# How an Antibody Fv Meets a DUF3253 Domain: A Residue-by-Residue Study

The target is a bacterial DUF3253 domain-containing protein.

Target sequence: MKPSRRQIERTLLALAAERGSDKTFCPSEAARRLAPHAWRECMPQIRGAAIRLVAAGKLRCAQRGREVDPTDARGPLRFSIPLP

Starting antibody Fv, heavy and light variable domains: VH: EVQLQESGPSLVKPSQTLSLTCSVTGDSVDMNILSWIRKFPGNKLEYMGYIHINGNTYYHPSLKSRISITRDTSKNQYYLQLNSVTTEDTATYYCASLLGYVWGAGTTVTVSS VL: DIVLTQSPATLSVTPGDSVSLSCRASQSISNRLHWYQQKSHESPRLLIKYASTLQSGIPSRFSGSGSGTDFTLSINSVETEDFGMYFCQQAKKLPLTFGGGTKLEIK

Computed backbone of the complex, before any changes:
Amino acid sequence: MKPSRRQIERTLLALAAERGSDKTFCPSEAARRLAPHAWRECMPQIRGAAIRLVAAGKLRCAQRGREVDPTDARGPLRFSIPLP
Amino acid sequence: EVQLQESGPSLVKPSQTLSLTCSVTGDSVDMNILSWIRKFPGNKLEYMGYIHINGNTYYHPSLKSRISITRDTSKNQYYLQLNSVTTEDTATYYCASLLGYVWGAGTTVTVSS
Amino acid sequence: DIVLTQSPATLSVTPGDSVSLSCRASQSISNRLHWYQQKSHESPRLLIKYASTLQSGIPSRFSGSGSGTDFTLSINSVETEDFGMYFCQQAKKLPLTFGGGTKLEIK
């Protein structure tokens, strides 16, 4: 049961909207919603979609509380809506 | 890649309602956070508001009593409605992605009797 | 509302000069500051996002710096296509606001 790119993107954006601009979420939260029993297997697709959404201006990416370009960053990433 | 194009009247009389359409291509309107921005004579820019993916809206407080932003997913369009216009609403109106990553071409609206 | 003050209002330069444009915020906006270019008869174009991140497709002669309240857009070796209006915009607090712009014109 493999989630579509659209389902992944919609889930990431829904999480961002639920948390608001002052809170972040980890991509594993989206993975657990979409594929609770196989979420680790979905992580590369989820991260790829999140990076594309940052490039499109639909998400903001941070690492250790600092905004980063997710294509240049290594280690855990946090995402949020790019609005106040 | 998302593309945006405004359409609507170029002339509106005072006290009337300004209605503009933004046609969206390259992606679904409900997969984007989409805004209206206007540029007044004299180069002042104003962020008027946006419509979120879930359909919720934000409006600039100075416009909140007169503005409506809506969308139609079957036509892949979103709309600006500005009620009770005055000559101070004369501007070039842009549809744009949330933070202006993509802008439409803009449409100039003159409010004049 | 967060007020963004851009200076100078007009900057007259010769192609090849290097220039800096200032944007100052009335309160801290961290790095939530974006720069746009608008040439005559064109729509605005995003140049720099989050104070210093160059948007894809923008020439490397453009750069941005600053955090908090003081921000700078720099153009190294201005080219003839760079003339036009430059706007800063903050995305820290609603309502989202723009600066008044700097006109970059040929001397």

Every structure and outcome below was computed by a structure prediction model, and none has been tested at the bench. Residues are numbered straight along each chain, not by an antibody numbering scheme.

## The first heavy loop and its surroundings

Step 1 paired two heavy-chain swaps: aspartate 30 to glutamine and tyrosine 50 to methionine. In the parent, Asp30 in CDR-H1 only grazed target Arg10, while Tyr50 in CDR-H2 lay against target Leu83. The pair was predicted to bind more weakly, and the parent was kept. The model could not place the variant reliably, so its new contacts cannot be read. One plausible factor is the lost negative charge near Arg10, though the methionine may matter as much.

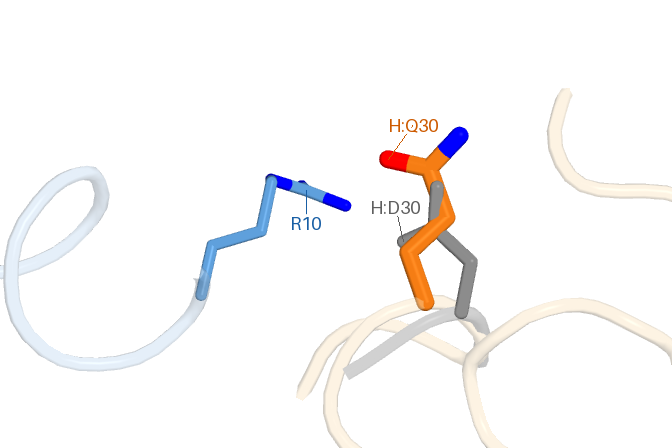
Heavy aspartate 30 to glutamine near target Arg10, with the variant laid onto the earlier pose; the old side chain is gray, the new one orange and the target blue. Throughout, dashed lines are the polar contacts of just the one model drawn; a bond that most other predictions lack is treated as absent in the text.

Step 2 joined heavy aspartate 30 to glutamate with light tyrosine 50 to proline. Heavy Asp30 was the same light touch on Arg10; light Tyr50, in CDR-L2, rested on target Arg60 and Glu67. This variant too was expected to be a weaker binder, and the parent stayed. Neither new residue held a lasting contact, and heavy Met31 came away from target Glu9. Proline has no aromatic ring to cover Arg60 and Glu67, which may explain part of the loss.

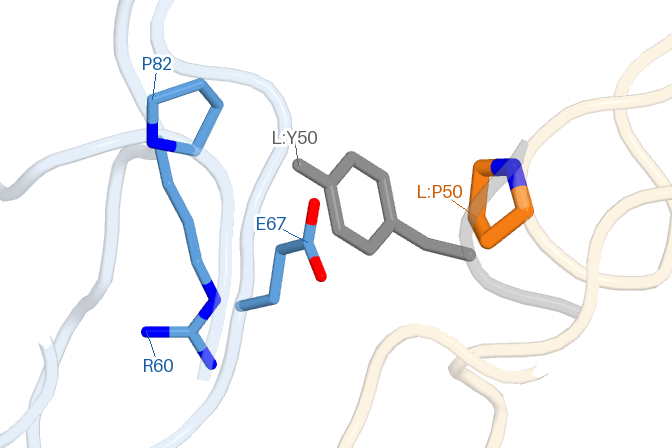
Light tyrosine 50 to proline, with target Arg60, Glu67 and Pro82.

Step 3 changed heavy aspartate 27 to leucine and heavy tyrosine 50 to lysine. Asp27, in CDR-H1, formed salt bridges with target Arg6 and Lys58; Tyr50 covered Leu83. The pair was predicted to be severely harmful, leaving the parent in place. Again no trustworthy arrangement emerged. Leucine carries no charge to pair with Arg6 or Lys58, a likely contributor, but the lysine swap was made at the same time.

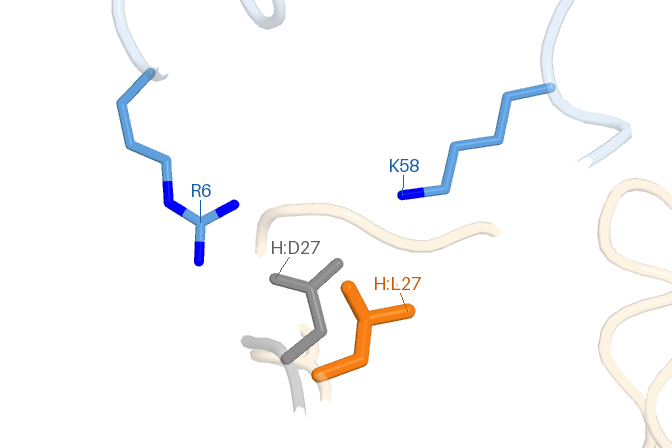
Heavy aspartate 27 to leucine beside target Arg6 and Lys58, with the variant laid onto the earlier pose.

Step 4 combined heavy aspartate 30 to proline with light lysine 93 to glutamate. Asp30 touched Arg10 faintly, and light Lys93, in CDR-L3, did little more at target Pro84. The variant was predicted to bind more weakly, so the parent was retained. The binder settled in a different pose, where light Glu93 made a salt bridge with target Arg66 and heavy Pro30 had no stable partner. The new charge pair evidently did not make up for the rest, but the contacts do not show which swap did the damage.

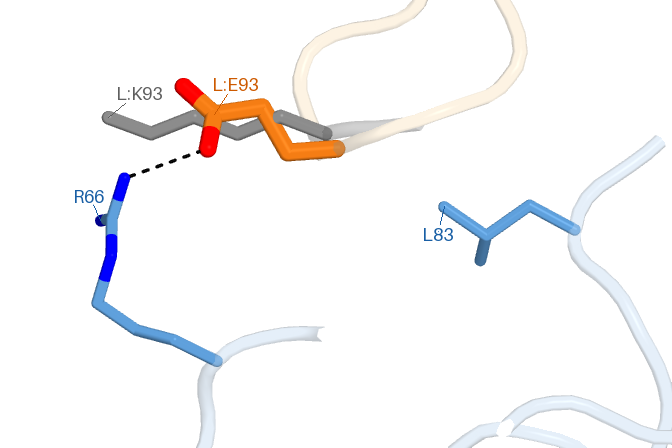
Light lysine 93 to glutamate, with target Arg66 and Leu83 and the old binder laid onto the new pose.

## Two tyrosines and an aspartate

Step 5 altered residue 50 in both chains: heavy tyrosine 50 to phenylalanine and light tyrosine 50 to tryptophan. The heavy tyrosine sat on Leu83, the light one on Arg60 and Glu67. Together the swaps were predicted to be harmless, with no real gain, and the parent was not replaced. Heavy Phe50 still lay on Leu83; light Trp50 kept Arg60 but lost Glu67. Both swaps preserved an aromatic ring, which probably matters more here than the tyrosine hydroxyl.

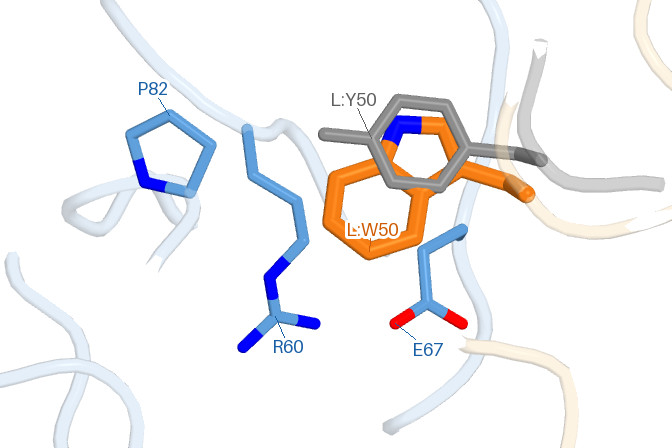
Light tyrosine 50 to tryptophan, with target Arg60, Glu67 and Pro82.

Step 6 took heavy aspartate 27 to asparagine and light alanine 91 to asparagine. Asp27 held the salt bridges to Arg6 and Lys58, whereas light Ala91, in CDR-L3, merely brushed Pro84. The result was expected to be a much weaker binder, and the parent stood. No dependable pose was found. Asparagine is close to aspartate in size but uncharged, so the missing charge is a reasonable suspect.

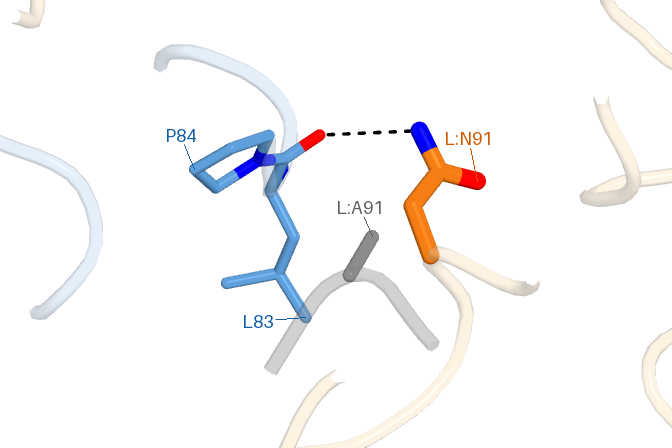
Light alanine 91 to asparagine, with target Leu83 and Pro84.

Step 7 repeated heavy aspartate 27 to asparagine, now alongside light tyrosine 50 to arginine. The parent contacts at stake were Asp27's salt bridges and the light tyrosine's packing on Arg60 and Glu67. Predicted binding was again far weaker, and the parent was unchanged. With no reliable placement, the two swaps cannot be told apart. Each left the binder more positive opposite basic target residues, a plausible source of trouble.

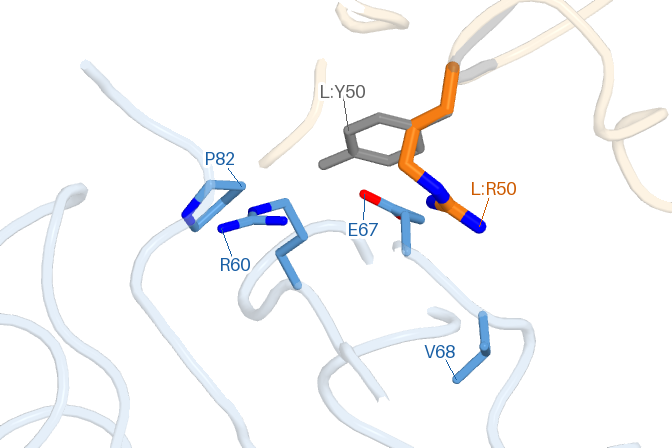
Light tyrosine 50 to arginine, with target Arg60, Glu67, Val68 and Pro82 and the variant laid onto the earlier pose.

## The third heavy loop and the second light loop

Step 8 brought heavy leucine 98 to asparagine together with light threonine 53 to isoleucine. Heavy Leu98, in CDR-H3, packed against target Pro82 and Leu83; light Thr53, in CDR-L2, had no settled contact. The pair was predicted to bind far more tightly and became the new parent. The Asn98 side chain hydrogen-bonded to the backbone of target Ala56 and lay against Gly57 and Lys58, while light Ile53 covered Val68 and Asp69. Heavy Ile33 also reached Pro82, and heavy Leu99 reached Leu83. A polar side chain meeting exposed backbone, and a greasy one meeting Val68, fit the gain, though their shares are unknown.

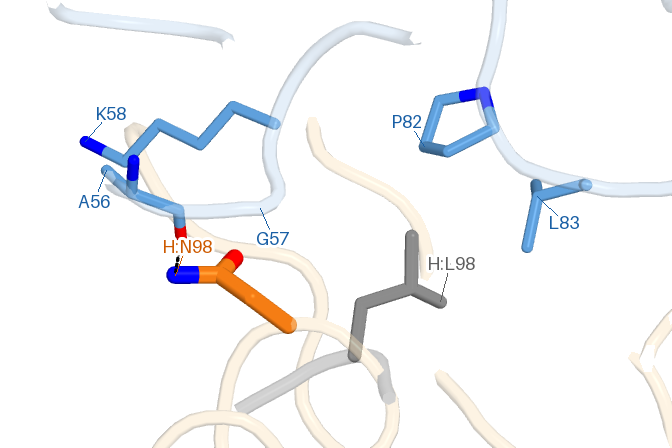
Heavy leucine 98 to asparagine, with target Ala56, Gly57, Lys58, Pro82 and Leu83.

Step 9 placed light tyrosine 50 to arginine in this new parent, with light lysine 93 to proline. Tyr50 still rested on Arg60 and Glu67, and Lys93 still skimmed Pro84. The pair was predicted to be strongly harmful, and the parent held. Light Arg50 made only slight contact with Glu67 and Asp69, Pro93 found nothing steady, and heavy Asn54 moved onto target Ala17. Arginine shares its charge with Arg60, where the tyrosine had packed, which may be why that contact disappeared.

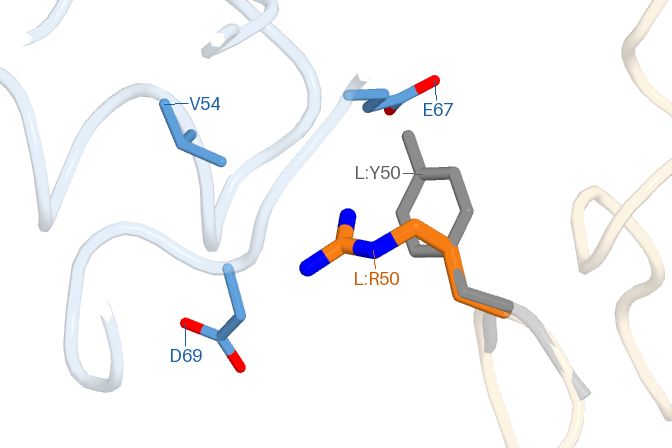
Light tyrosine 50 to arginine, with target Val54, Glu67 and Asp69 and the old binder laid onto the new pose.

## The second heavy loop and the tip of the third

Step 10 swapped heavy histidine 52 to tyrosine and light arginine 32 to lysine. Heavy His52, in CDR-H2, packed on target Ile81. Light Arg32, in CDR-L1, formed a salt bridge with Glu67 and packed on Arg60 despite their like charges. This variant was expected to be a stronger binder and became the parent. Heavy Tyr52 spread over Ala17, Ile81 and Leu83; light Lys32 kept the Glu67 salt bridge but no longer packed on Arg60. The larger aromatic surface of tyrosine is a likely reason, though the lysine may have contributed.

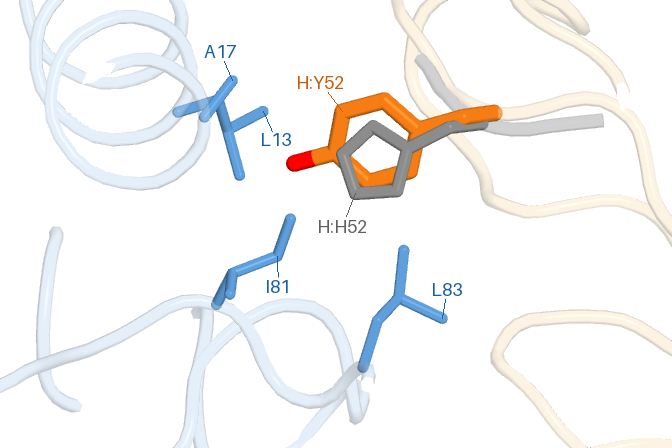
Heavy histidine 52 to tyrosine, with target Leu13, Ala17, Ile81 and Leu83.

Step 11 changed heavy asparagine 98 to glycine and heavy tyrosine 101 to arginine. Asn98 held the Ala56 backbone and packed on Gly57 and Lys58; Tyr101, also in CDR-H3, covered Ala55, Ala56 and Gly57. Predicted binding became much weaker, so the parent remained. Gly98 barely met Ala56 and Gly57, although the Arg101 side chain hydrogen-bonded to the backbone of Ala55 and Ala56. Nearby, heavy Tyr50 shifted from Leu83 to Pro84, and heavy Leu99 lost Leu83. Glycine has no side chain with which to replace asparagine's hydrogen bond, a probable part of the loss.

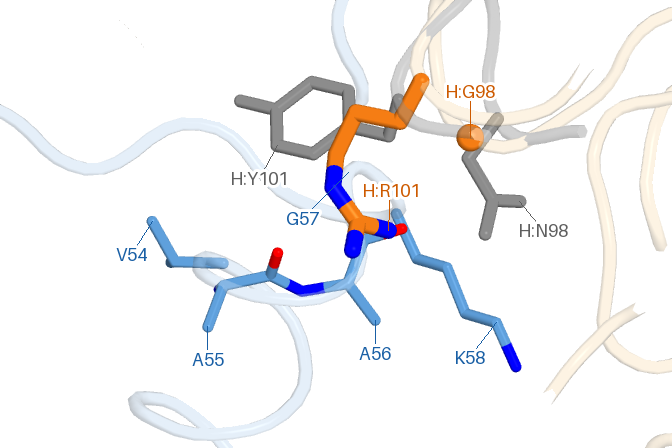
Heavy asparagine 98 to glycine and tyrosine 101 to arginine, with target Val54, Ala55, Ala56, Gly57 and Lys58.

Step 12 tested the same two positions with heavy asparagine 98 to arginine and heavy tyrosine 101 to histidine. The parent contacts were again the hydrogen bond and packing of Asn98 and the tyrosine's cover over residues 55 to 57. The pair was predicted to be very harmful, and the parent was kept. Arg98 did hydrogen-bond to the Ala56 backbone, but it sat close to Lys58, while His101 had no stable contact. Heavy Tyr50 and Leu99 both left Leu83, and light Lys32 lost its salt bridge. Like charges at Arg98 and Lys58 probably counted against this version.

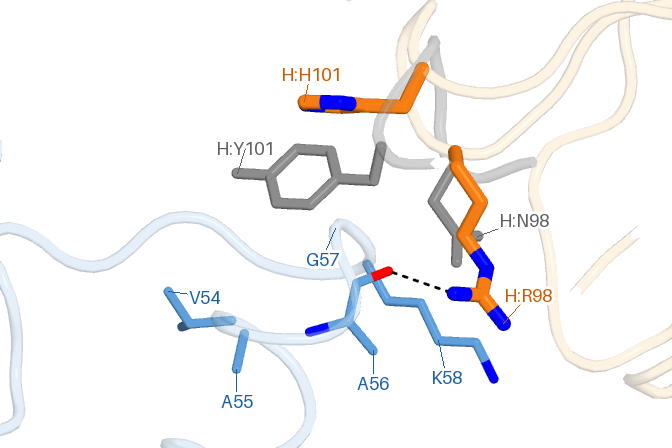
Heavy asparagine 98 to arginine and tyrosine 101 to histidine, with target Val54, Ala55, Ala56, Gly57 and Lys58.

Step 13 set heavy tyrosine 52 to lysine beside light alanine 91 to valine. Tyr52 covered Ala17, Ile81 and Leu83, and light Ala91 just grazed Pro84. The outcome was predicted to be neutral, and the parent was not replaced. Lys52 retained only Leu83, and Val91 grazed Pro84 as alanine had. Heavy Asp30 also lost a salt bridge with Arg10. The contacts do not explain why these losses cost so little.

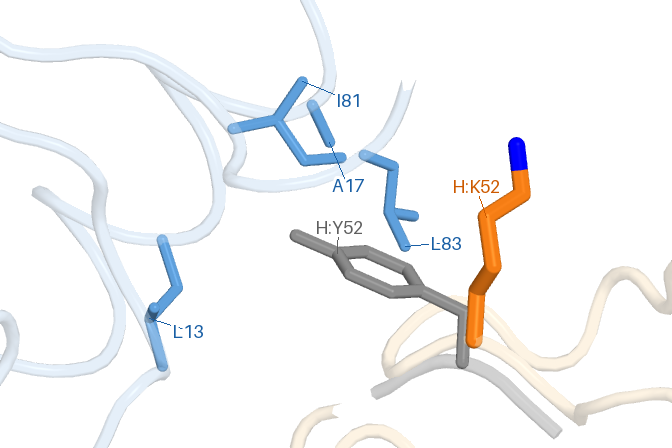
Heavy tyrosine 52 to lysine, with target Leu13, Ala17, Ile81 and Leu83.

Step 14 exchanged heavy asparagine 32 to arginine and heavy isoleucine 53 to asparagine. Asn32, in CDR-H1, touched Lys58 only lightly; Ile53, in CDR-H2, packed on target Leu13. A far weaker binder was expected, and the parent continued. Arg32 crowded Lys58, while the Asn53 side chain hydrogen-bonded to the Leu13 backbone and still packed there. Heavy Tyr50 moved from Leu83 to Pro84, and light Lys32 lost Glu67. Repulsion between Arg32 and Lys58 is a plausible cause, but Asn53 cannot be cleared.

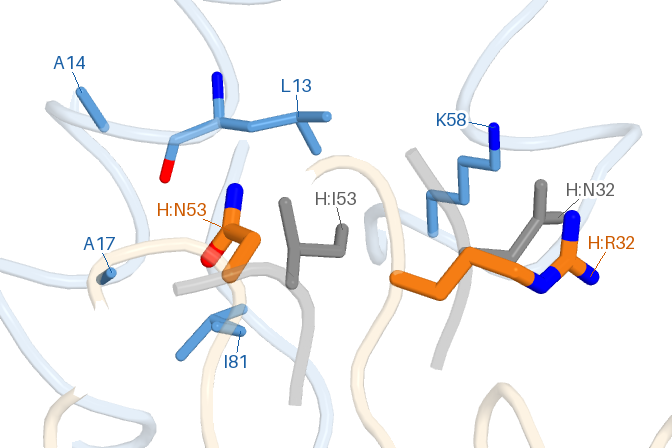
Heavy asparagine 32 to arginine and isoleucine 53 to asparagine, with target Leu13, Ala14, Ala17, Lys58 and Ile81.

## The loop tips and the light-chain edge

Step 15 returned to heavy tyrosine 101 to histidine, this time with light alanine 91 to leucine. Tyr101 packed on Ala55, Ala56 and Gly57; Ala91 only brushed Pro84. The pair was predicted to be helpful and was carried forward as the parent. His101 kept Ala56 and Gly57 but gave up Ala55, and Leu91 touched Pro84 no more firmly than alanine had. These contacts do not account for the gain, but they show that histidine can fit here when Asn98 is present.

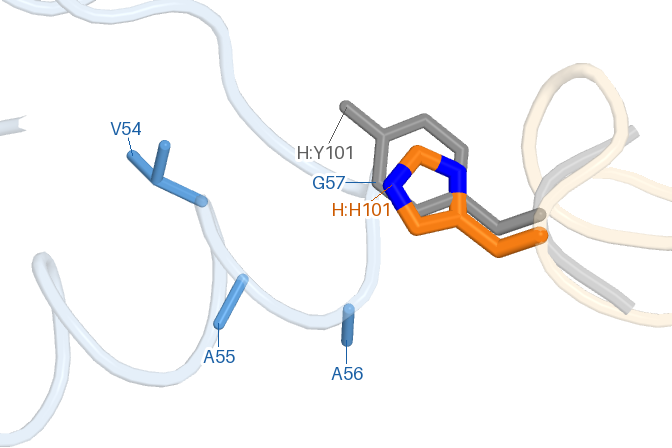
Heavy tyrosine 101 to histidine, with target Val54, Ala55, Ala56 and Gly57.

Step 16 made two light-chain swaps, isoleucine 53 to methionine and leucine 96 to tyrosine. Ile53 lay on Val68 and Asp69, and Leu96, in CDR-L3, on Pro84. Predicted binding was essentially level, and the parent stayed. Met53 added Glu67 to its contacts and Tyr96 still packed on Pro84, but heavy Ile33 lost Pro82 and Leu83. Both replacements can still offer nonpolar surface, which may be why they were tolerated.

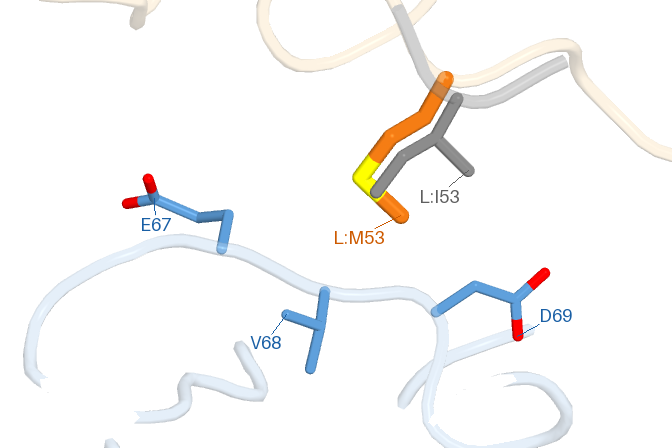
Light isoleucine 53 to methionine, with target Glu67, Val68 and Asp69.

Step 17 changed heavy asparagine 98 to leucine and heavy leucine 99 to asparagine. Asn98 held the Ala56 backbone and packed on Gly57 and Lys58, while Leu99 covered Pro82 and Leu83. The double swap was predicted to bind far more weakly, and the parent was retained. Leu98 now packed on Pro82 and Leu83, but Asn99 only skimmed Gly57 and Pro82. Heavy Met31 lost Leu13, and Ile33 lost Leu83. The leucine could not replace the hydrogen bond to Ala56, a likely reason for the drop.

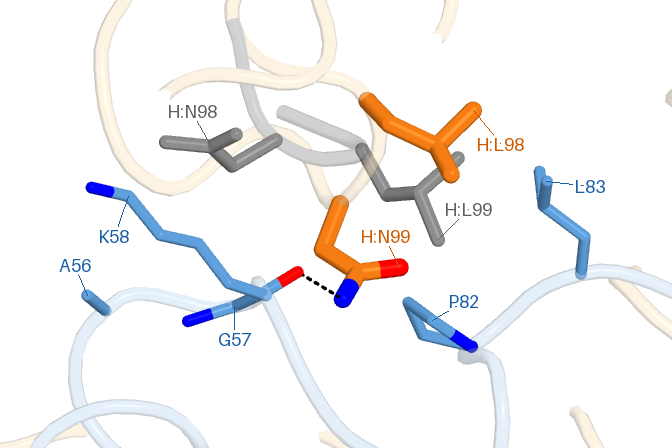
Heavy asparagine 98 to leucine and leucine 99 to asparagine, with target Ala56, Gly57, Lys58, Pro82 and Leu83.

The best design was therefore the parent set at step 15, predicted to bind far more tightly than the starting Fv.

Final design, heavy and light variable domains: VH: EVQLQESGPSLVKPSQTLSLTCSVTGDSVDMNILSWIRKFPGNKLEYMGYIYINGNTYYHPSLKSRISITRDTSKNQYYLQLNSVTTEDTATYYCASNLGHVWGAGTTVTVSS VL: DIVLTQSPATLSVTPGDSVSLSCRASQSISNKLHWYQQKSHESPRLLIKYASILQSGIPSRFSGSGSGTDFTLSINSVETEDFGMYFCQQLKKLPLTFGGGTKLEIK

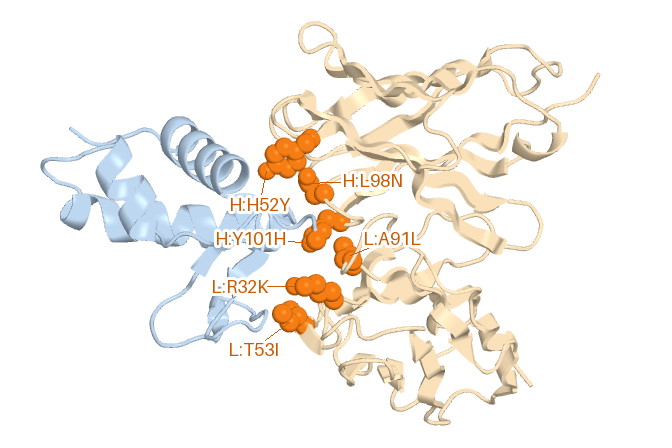
The whole final complex, with the target pale blue, the binder pale orange and the side chains that differ from the start shown as orange spheres.

## What this target wants from a binder

The predictions favor a heavy chain that combines charge, nonpolar surface and one well-placed polar group. At heavy 27 they favor aspartate, which pairs with Lys58; both uncharged replacements came out much worse, though always with a second swap. Heavy 50 suits an aromatic ring on Leu83, with phenylalanine as acceptable as tyrosine. Heavy 53 and 99 appear to want nonpolar side chains, for Leu13 and for Pro82 and Leu83 respectively. Tyrosine works at heavy 52, but lysine was tolerated.

Heavy 98 favors asparagine, which reaches the Ala56 backbone; leucine, glycine and arginine all fared worse, the last two only in pairs that also changed position 101. There, tyrosine and histidine can both serve.

On the light chain, an aromatic residue at 50 suits Arg60, and a nonpolar one at 53 suits Val68. Nonpolar surface at 94 and 96 covers Pro84, while lysine at 32 can pair with Glu67.

The main thing to avoid is added positive charge facing Lys58 or Arg60 without an acidic partner such as Glu67. Proline at light 50 and loss of the acid at heavy 27 also look unwise, although paired swaps leave their separate costs uncertain.